# Substitutions in a minibinder against a phosphohydrolase

The target was a phosphohydrolase from the Terrabacteria group.

Target sequence: MLKKALMIATAAHAGQKDKAGAPYIGHVLRVVDNVRDGDAKIVAALHDVVEDCSEWDFNRLAAEGFNGAVIDAVKAITKLPDDDYHTYLARVKSNDLARVVKLADLTDNMLPDRIPNPGPKDLRRLEKYAHAKVFLEH

Starting binder sequence: SRLERMFERDLRYLRRIVEEIARDNPDGEFTPEEIKELGEAVMEVLVKGYGEALEELEEEERRQ

Structure prediction before any mutation:
């Protein structure tokens, strides 16, 4: 299932760039490699597919054959348009797979290479990430 | 350059992930060709994306 998840993510994120101008799939690979469990790696591969790619939804992912634990974790980690951020983080924290993947996600988002010339908005975002990471590590 | 270091780093992550998939394939879920296909698909996106980013940076530097 990990190969299928990575094929989906590679196609879905093709042409997408991160804030530093690098291909987004690189972020996905680094998050996948920084979690140990097989299901956590699958969730890591898919963690932004529904959020960033309008051609994908949770029903389509379930139709690909990902198990219920994976689908539930992807649902938990996907921020919805109306989510209050603290409510979102509490949902992530309540799901062990989502929590582990979000911690790896936040770690990668905070790397200096992701924000090569940080301005005031970037520094505020890094502070938000650091607070989120502490909250999830509890 | 920073972008070249990032590309080389992402290639190392790709290699580790592909090798792990090959190792954790005891049931024969994937053929060697299917695993190679994944590696090639990801590589194509990485090469194109980093190539474009490097070209844009080099053009900006030449204008200065």
């Amino acid at each position: 299932m990990l190969k299928k998840a990575l094929m989906i993510a590679t196609a879905a994120h093709a042409g997408q760039k991160d804030k530093a101008g690098a291909p987004y799939i690189g972020h996905v690979l680094r998050v996948v490699d920084n979690v140990r469990d097989g299901d956590a790696k699958i969730v890591a591969a898919l963690h932004d597919v529904v959020e960033d790619c309008s051609e994908w939804d949770f029903n389509r992912l379930a139709a690909e054959g990902f198990n219920g634990a994976v689908i539930d974790a992807v649902k938990a980690i996907t921020k919805l348009p109306d989510d209050d951020y603290h409510t979102y983080l509490a949902r992530v924290k309540s799901n062990d797979l989502a929590r582990v993947v979000k911690l790896a996600d936040l770690t990668d988002n905070m790397l200096p290479d992701r924000i090569p010339n940080p301005g005031p908005k970037d520094l505020r975002r890094l502070e938000k990430y650091a607070h989120a990471k502490v909250f999830l590590e509890h | 350059s920073r972008l070249e270091r990032m590309f080389e780093r992402d290639l190392r992550y790709l290699r580790r992930i592909v090798e792990e998939i090959a190792r954790d394939n005891p049931d024969g879920e994937f053929t060697p060709e299917e695993i190679k296909e994944l590696g090639e698909a990801v590589m194509e996106v990485l090469v194109k994306g980093y190539g474009e980013a490097l070209e844009e940076l080099e053009e900006e530097e030449r204008r200065q």

All structures and outcomes described here were computed rather than measured, and remain unverified predictions.

## Round 1: I17R

Binder I17, in the first helix, lay against target L29, V32 and D33. The I17R variant's predicted grip on the target was far looser than before, and isoleucine stayed. The variant could not be placed reliably on the target. Arginine's long, charged side chain probably suited the hydrophobic surface poorly, despite the nearby aspartate.

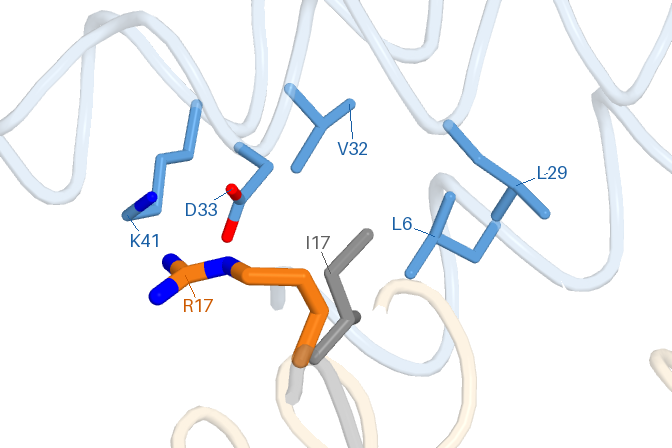
I17R laid onto the earlier pose, with the old side chain gray, the new one orange and target residues, including L29, V32 and D33, blue. In every panel, a dashed line is a polar contact in that particular model; the description keeps to bonds found in a majority of the models.

## Round 2: V42Q

In the second helix, binder V42 touched target T10 and L29. V42Q was predicted to reduce binding sharply and was discarded. Glutamine kept target T10 but lost L29, while binder V45 parted from T10. A polar amide was probably a poor replacement for compact hydrocarbon here.

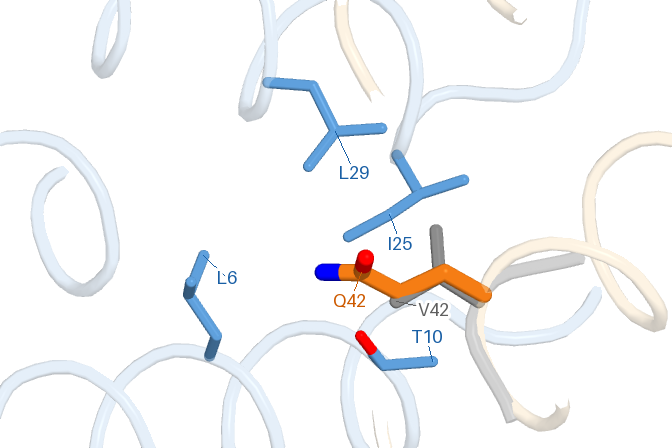
V42Q beside target L6, T10, I25 and L29.

## Round 3: Y13D, E20D, V42F, A53S

Binder Y13 rested on target R30 and D33, E20 formed a salt bridge with target K41, V42 met target T10 and L29, and A53 grazed target G21. Modelled binding deteriorated, and the set was dropped.

Binder D13 lost target D33, and the shorter D20 no longer reached target K41. F42 added target L6, and S53 hydrogen-bonded to the target G21 backbone, but binder I21, L38 and A41 each lost packing. Crowding by phenylalanine, or extra negative charge near target D33, may have outweighed the gains.

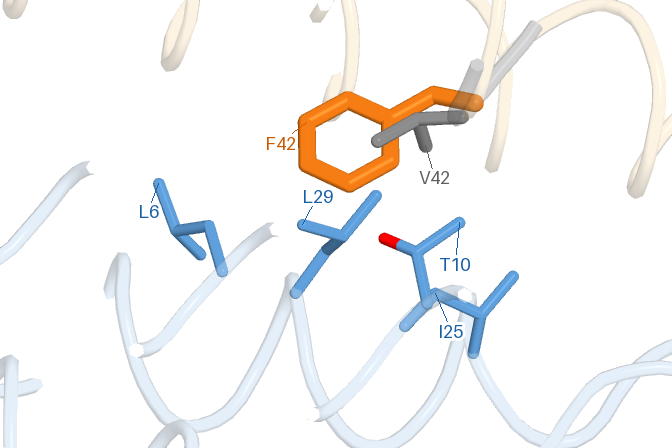
V42F among target L6, T10, I25 and L29.

## Round 4: E29D, F30Y, E34A, Y50A

In the binder's loop, E29 hydrogen-bonded to the target M1 backbone and F30 leaned on target K3. Binder E34 brushed that lysine, and Y50 covered target A22 and P23. Relative to the best design so far, predicted affinity decreased greatly, and the variant was set aside.

Binder D29 and Y30 made only glancing contacts and A50 held none, although A34 and E37 engaged target K3. Losing the Y50 ring or the loop's hydrogen bond could each have contributed.

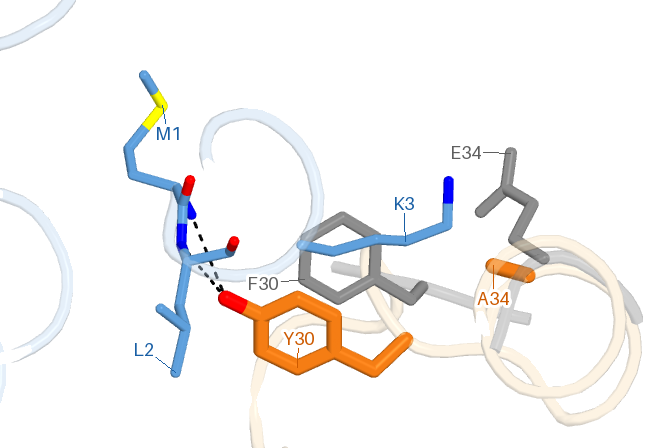
F30Y and E34A near target M1, L2 and K3.

## Round 5: D10G, E34Q, V42A, A53M

Binder D10 formed a salt bridge with target R30, and V42 sat against target T10 and L29. Binder E34 and A53 skimmed target K3 and G21, respectively. The variant's computed grip was far looser, so the starting design remained. No dependable binding geometry emerged. Plausible causes included the removed charge, glycine's tendency to destabilize helices and a cavity left by alanine.

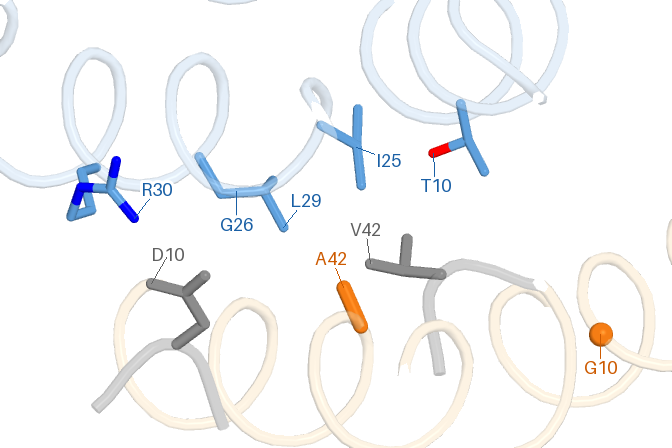
V42A and D10G with target T10, L29 and R30.

## Round 6: L14F

Binder L14, in the first helix, only brushed target L29. The prediction for L14F was reduced binding, and leucine was retained. The ring settled against target L29, but binder V42 lost its contact with that residue. The larger side chain may have displaced useful packing, at a cost that new contacts from binder R16 and E37 did not repay.

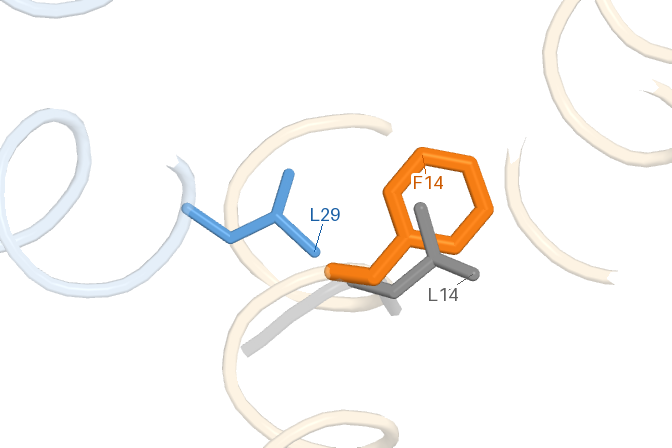
L14F next to target L29.

## Round 7: F30Y

Binder F30 lay in the loop, against target K3. With F30Y alone, modelled binding improved, and this became the best design so far. Tyrosine preserved the packing and hydrogen-bonded to the target M1 backbone, while binder E37 gained a salt bridge to target K3 and contact with M7.

The hydroxyl probably supplied a polar anchor without sacrificing the ring. That bond had been absent in round 4, which suggested that the accompanying substitutions had masked a useful change.

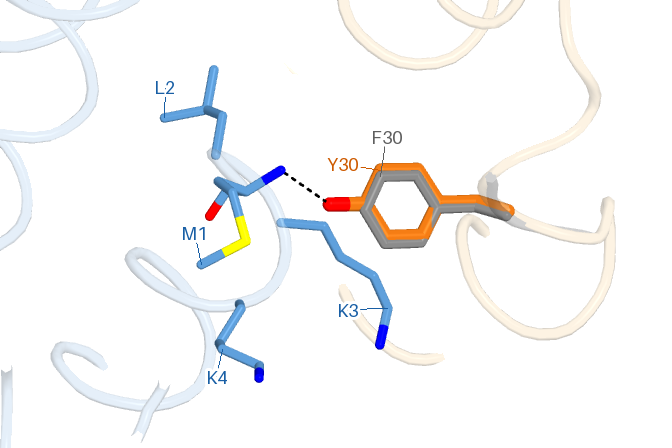
F30Y beside target M1, L2, K3 and K4.

## Round 8: Y13K, I17Y, L38G, Y50I

Binder Y13 and I17 together covered target L29, R30, V32 and D33. Binder L38 spanned target K3, L6 and M7, and Y50 met target A22 and P23. Expected affinity fell far below that of the best design so far, and nothing was kept. The binder's placement became uncertain. Packing in both helices had probably been disrupted, but no single substitution could be blamed.

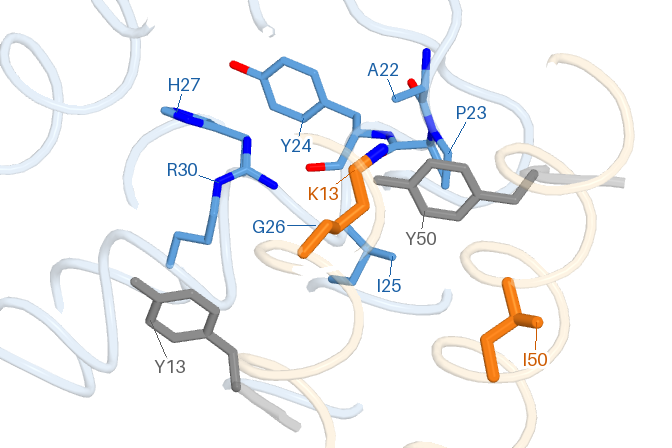
Y50I and Y13K laid onto the earlier pose, near target A22, P23 and R30.

## Round 9: M6L, R9L, E37K, E52N

Binder M6 touched target D113, while binder R9, E37 and E52 formed salt bridges with target D113, K3 and K17, respectively. The variant's predicted grip was looser, and it was not carried forward.

Binder L6 reached target D113 and R114, and binder L9 stayed against target R30, but those salt bridges disappeared. Nonpolar contact apparently did not replace charge pairing, and binder K37 may also have been repelled by target K3.

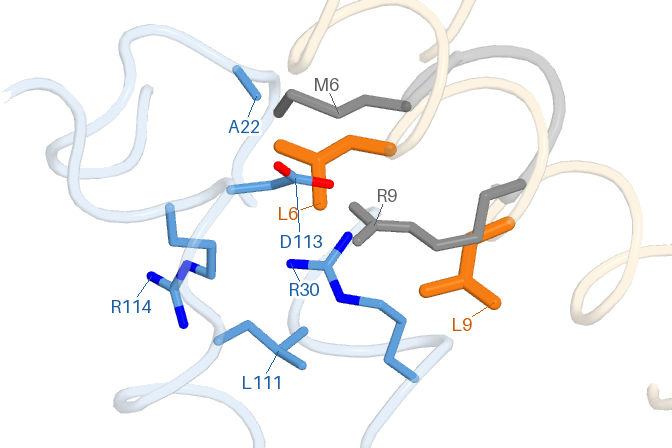
M6L and R9L with target R30, D113 and R114.

## Round 10: R9N, I21M, A41V, L46Q

Binder R9 contacted target R30 and D113, while binder I21, A41 and L46 touched target L2, M7 and I25, respectively. The substitutions were predicted to leave binding about the same and were not adopted.

Binder N9 gave up the salt bridge to target D113 but also removed a positive charge beside target R30. Binder M21 added target K3, and V41 and Q46 kept the earlier partners. Gains and losses may have cancelled.

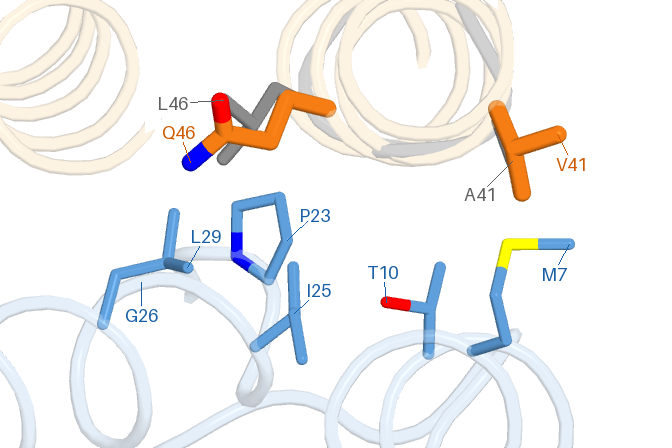
L46Q and A41V near target I25 and M7.

## Round 11: M6E, R9G, E37R, L46T

Binder M6 and R9 both engaged target D113, E37 met target K3 and M7, and L46 rested on target I25. Computed binding deteriorated severely, and the set was rejected. Without a trustworthy bound structure, the cause stayed uncertain. Like charges may have clashed, binder E6 with target D113 and binder R37 with target K3, while glycine may have weakened the first helix.

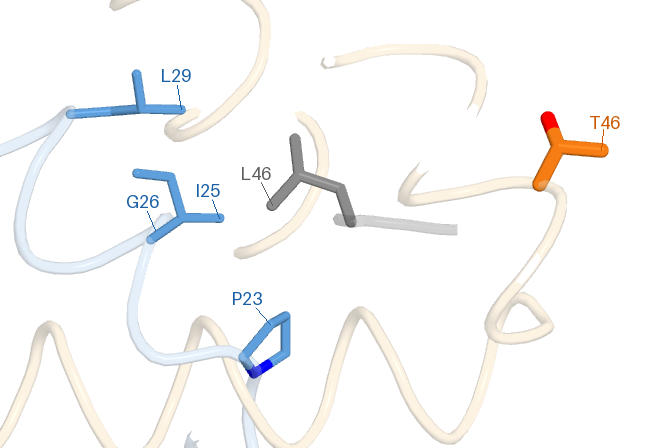
L46T laid onto the earlier pose, beside target P23, I25, G26 and L29.

## Round 12: E29R, E34R, G49D, E52Q

Binder E29 bonded to the target M1 backbone, E34 touched target K3, G49 grazed target G21 and P23, and E52 paired with target K17. Against the best design so far, predicted affinity decreased, and the variant was dropped.

Binder D49 gained a hydrogen bond to the target G15 backbone. However, the bond from binder position 29 and the salt bridge to target K17 vanished, and binder R34 brought positive charge near target K3, probably a net cost.

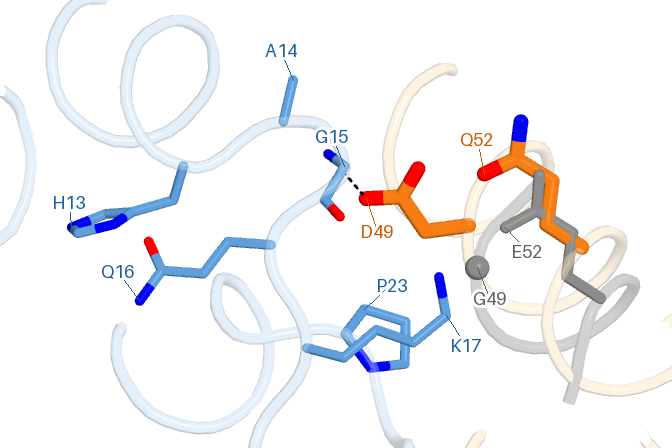
G49D and E52Q with target G15, K17 and P23.

## Round 13: M6N, Y13H, P26K, V45Q

Binder M6 lay on target D113, Y13 on target R30 and D33, and V45 on target T10, A14 and I25. Binder P26, in the loop, had no lasting partner. The variant's modelled grip was tighter, and all four substitutions were carried forward.

New hydrogen bonds joined binder N6 to target D113, H13 to target D33, and Q45 to the target T10 backbone, while binder K26 stayed free. Adding these bonds with most packing intact may have outweighed the salt bridges lost from binder R9 and E37, although no substitution was tested alone.

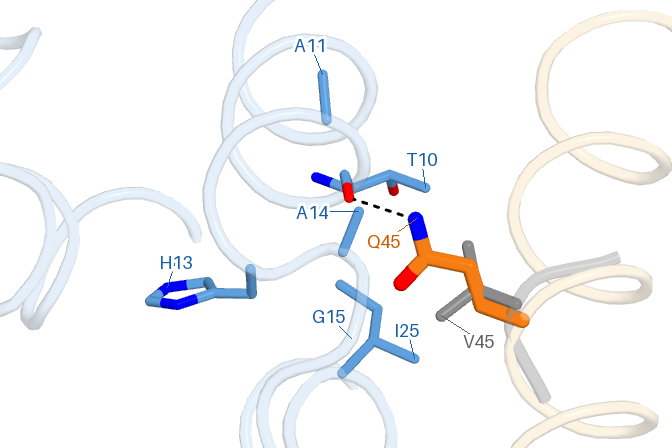
V45Q among target T10, A14 and I25.

## Round 14: R9D, I17M, E20Q, E37Y

Binder R9 touched target R30, I17 covered target L29, V32 and D33, E20 paired with target K41, and E37 met target M7. The prediction was greatly reduced binding, and the set was discarded.

Binder M17 reached target L6 but left V32 and D33. Binder D9 disengaged, Q20 and Y37 made only packing contacts, and N6 lost its hydrogen bond. Flexible methionine may have fitted less well than branched isoleucine, though the polar losses could also have mattered.

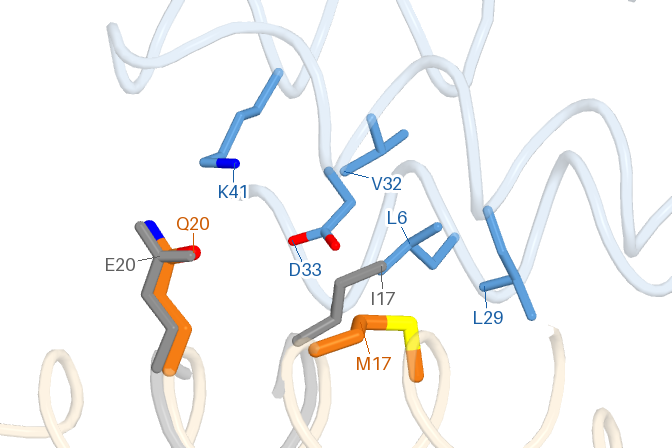
I17M and E20Q beside target L6, L29, V32, D33 and K41.

## Round 15: E20V, M43E, V47R, E60R

Binder E20 formed a salt bridge with target K41, whereas M43, V47 and E60, in the binder's second helix, had no persistent target contact. Predicted binding improved, making this the best design so far.

Binder V20 still lay against target K41, and the other new residues stayed off the interface. Binder Q45 gained target I25, and L46 gained target L29, while binder E37 and V42 lost some packing. These contacts did not clearly explain the gain.

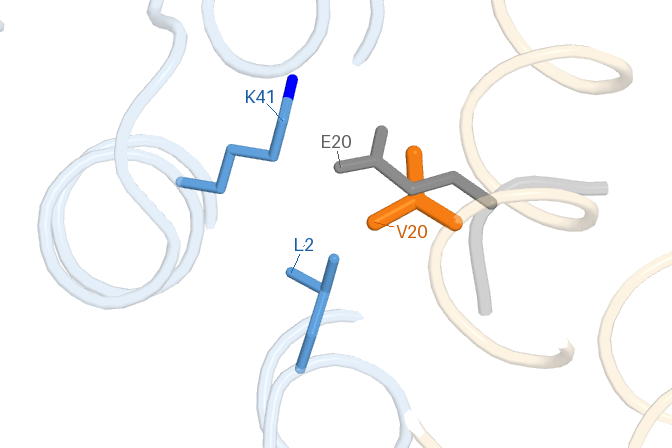
E20V near target L2 and K41.

## Round 16: R5H, V20I, E34F, I35F

Binder V20 touched target K41, E34 and I35 skimmed target K3, and binder R5 had no stable partner. Computed affinity decreased steeply from that of the best design so far, and nothing was retained.

Binder I20 only grazed target K41, and H5 and F35 made no lasting contact. Binder F34 settled on target K3 as Y30 lost it, so the new ring may have displaced the loop's tyrosine.

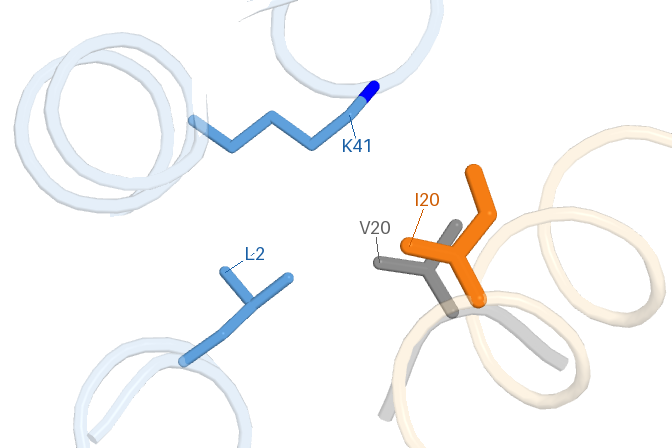
V20I near target L2 and K41.

## Round 17: N6M, V42T, Q45N, A53V

Binder N6 hydrogen-bonded to target D113, V42 met target T10 and L29, Q45 spanned target T10, A14 and I25, and A53 brushed target G21. The variant's predicted grip was far looser, and it was set aside.

Binder M6 lacked the hydrogen bond, and V53 changed little. The shorter N45 kept the backbone bond to target T10 but lost packing on T10 and A14. Binder T42 added a hydrogen bond to target T10, which perhaps did not repay the cost of burying a hydroxyl.

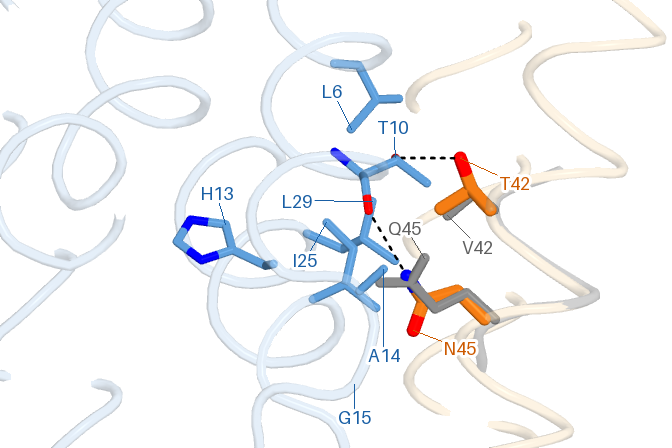
Q45N and V42T with target T10, A14, I25 and L29.

## The final design

The best design overall came from round 15 and was predicted to bind far better than the start. It carried M6N, Y13H, E20V, P26K, F30Y, M43E, V45Q, V47R and E60R.

Final binder sequence: SRLERNFERDLRHLRRIVEVIARDNKDGEYTPEEIKELGEAVEEQLRKGYGEALEELEERERRQ

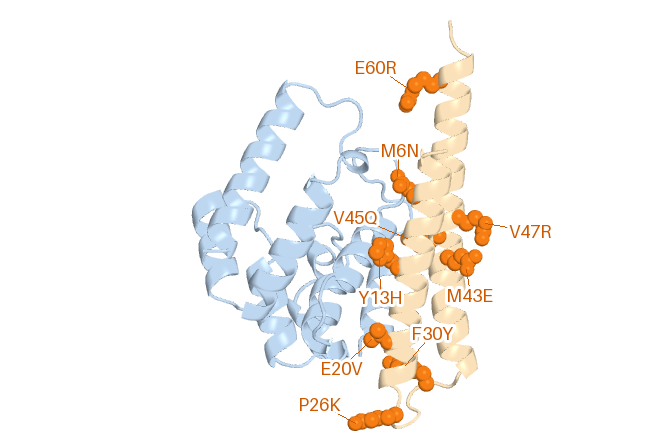
The final complex, with the target pale blue, the binder pale orange and side chains that differ from the start as orange spheres.

## What the target wanted from a binder

The predictions favored a closely fitted aliphatic core, with binder I17 and V42 on the surface around target L29, supported by binder L14, I21, L38 and L46. Every variant that altered I17 or V42 fared worse.

Around that core, they favored hydrogen bonding from binder N6, H13 and Q45, which succeeded as a group, and tyrosine at position 30. F30Y was the only gain isolated to one substitution, although its hydrogen bond was not evident in the final complex. Binder Y50 remained over target A22 and P23, and binder D10, R16 and E52 kept salt bridges to target R30, D33 and K17, respectively. The bridge to target K41 appeared dispensable.

The predictions argued against charge at binder position 17, polarity at 42 and aromatic bulk at 14. Less certainly, because these came in combinations, they disfavored glycine at helical contact sites, removal of the Y50 ring and positive charge facing target K3.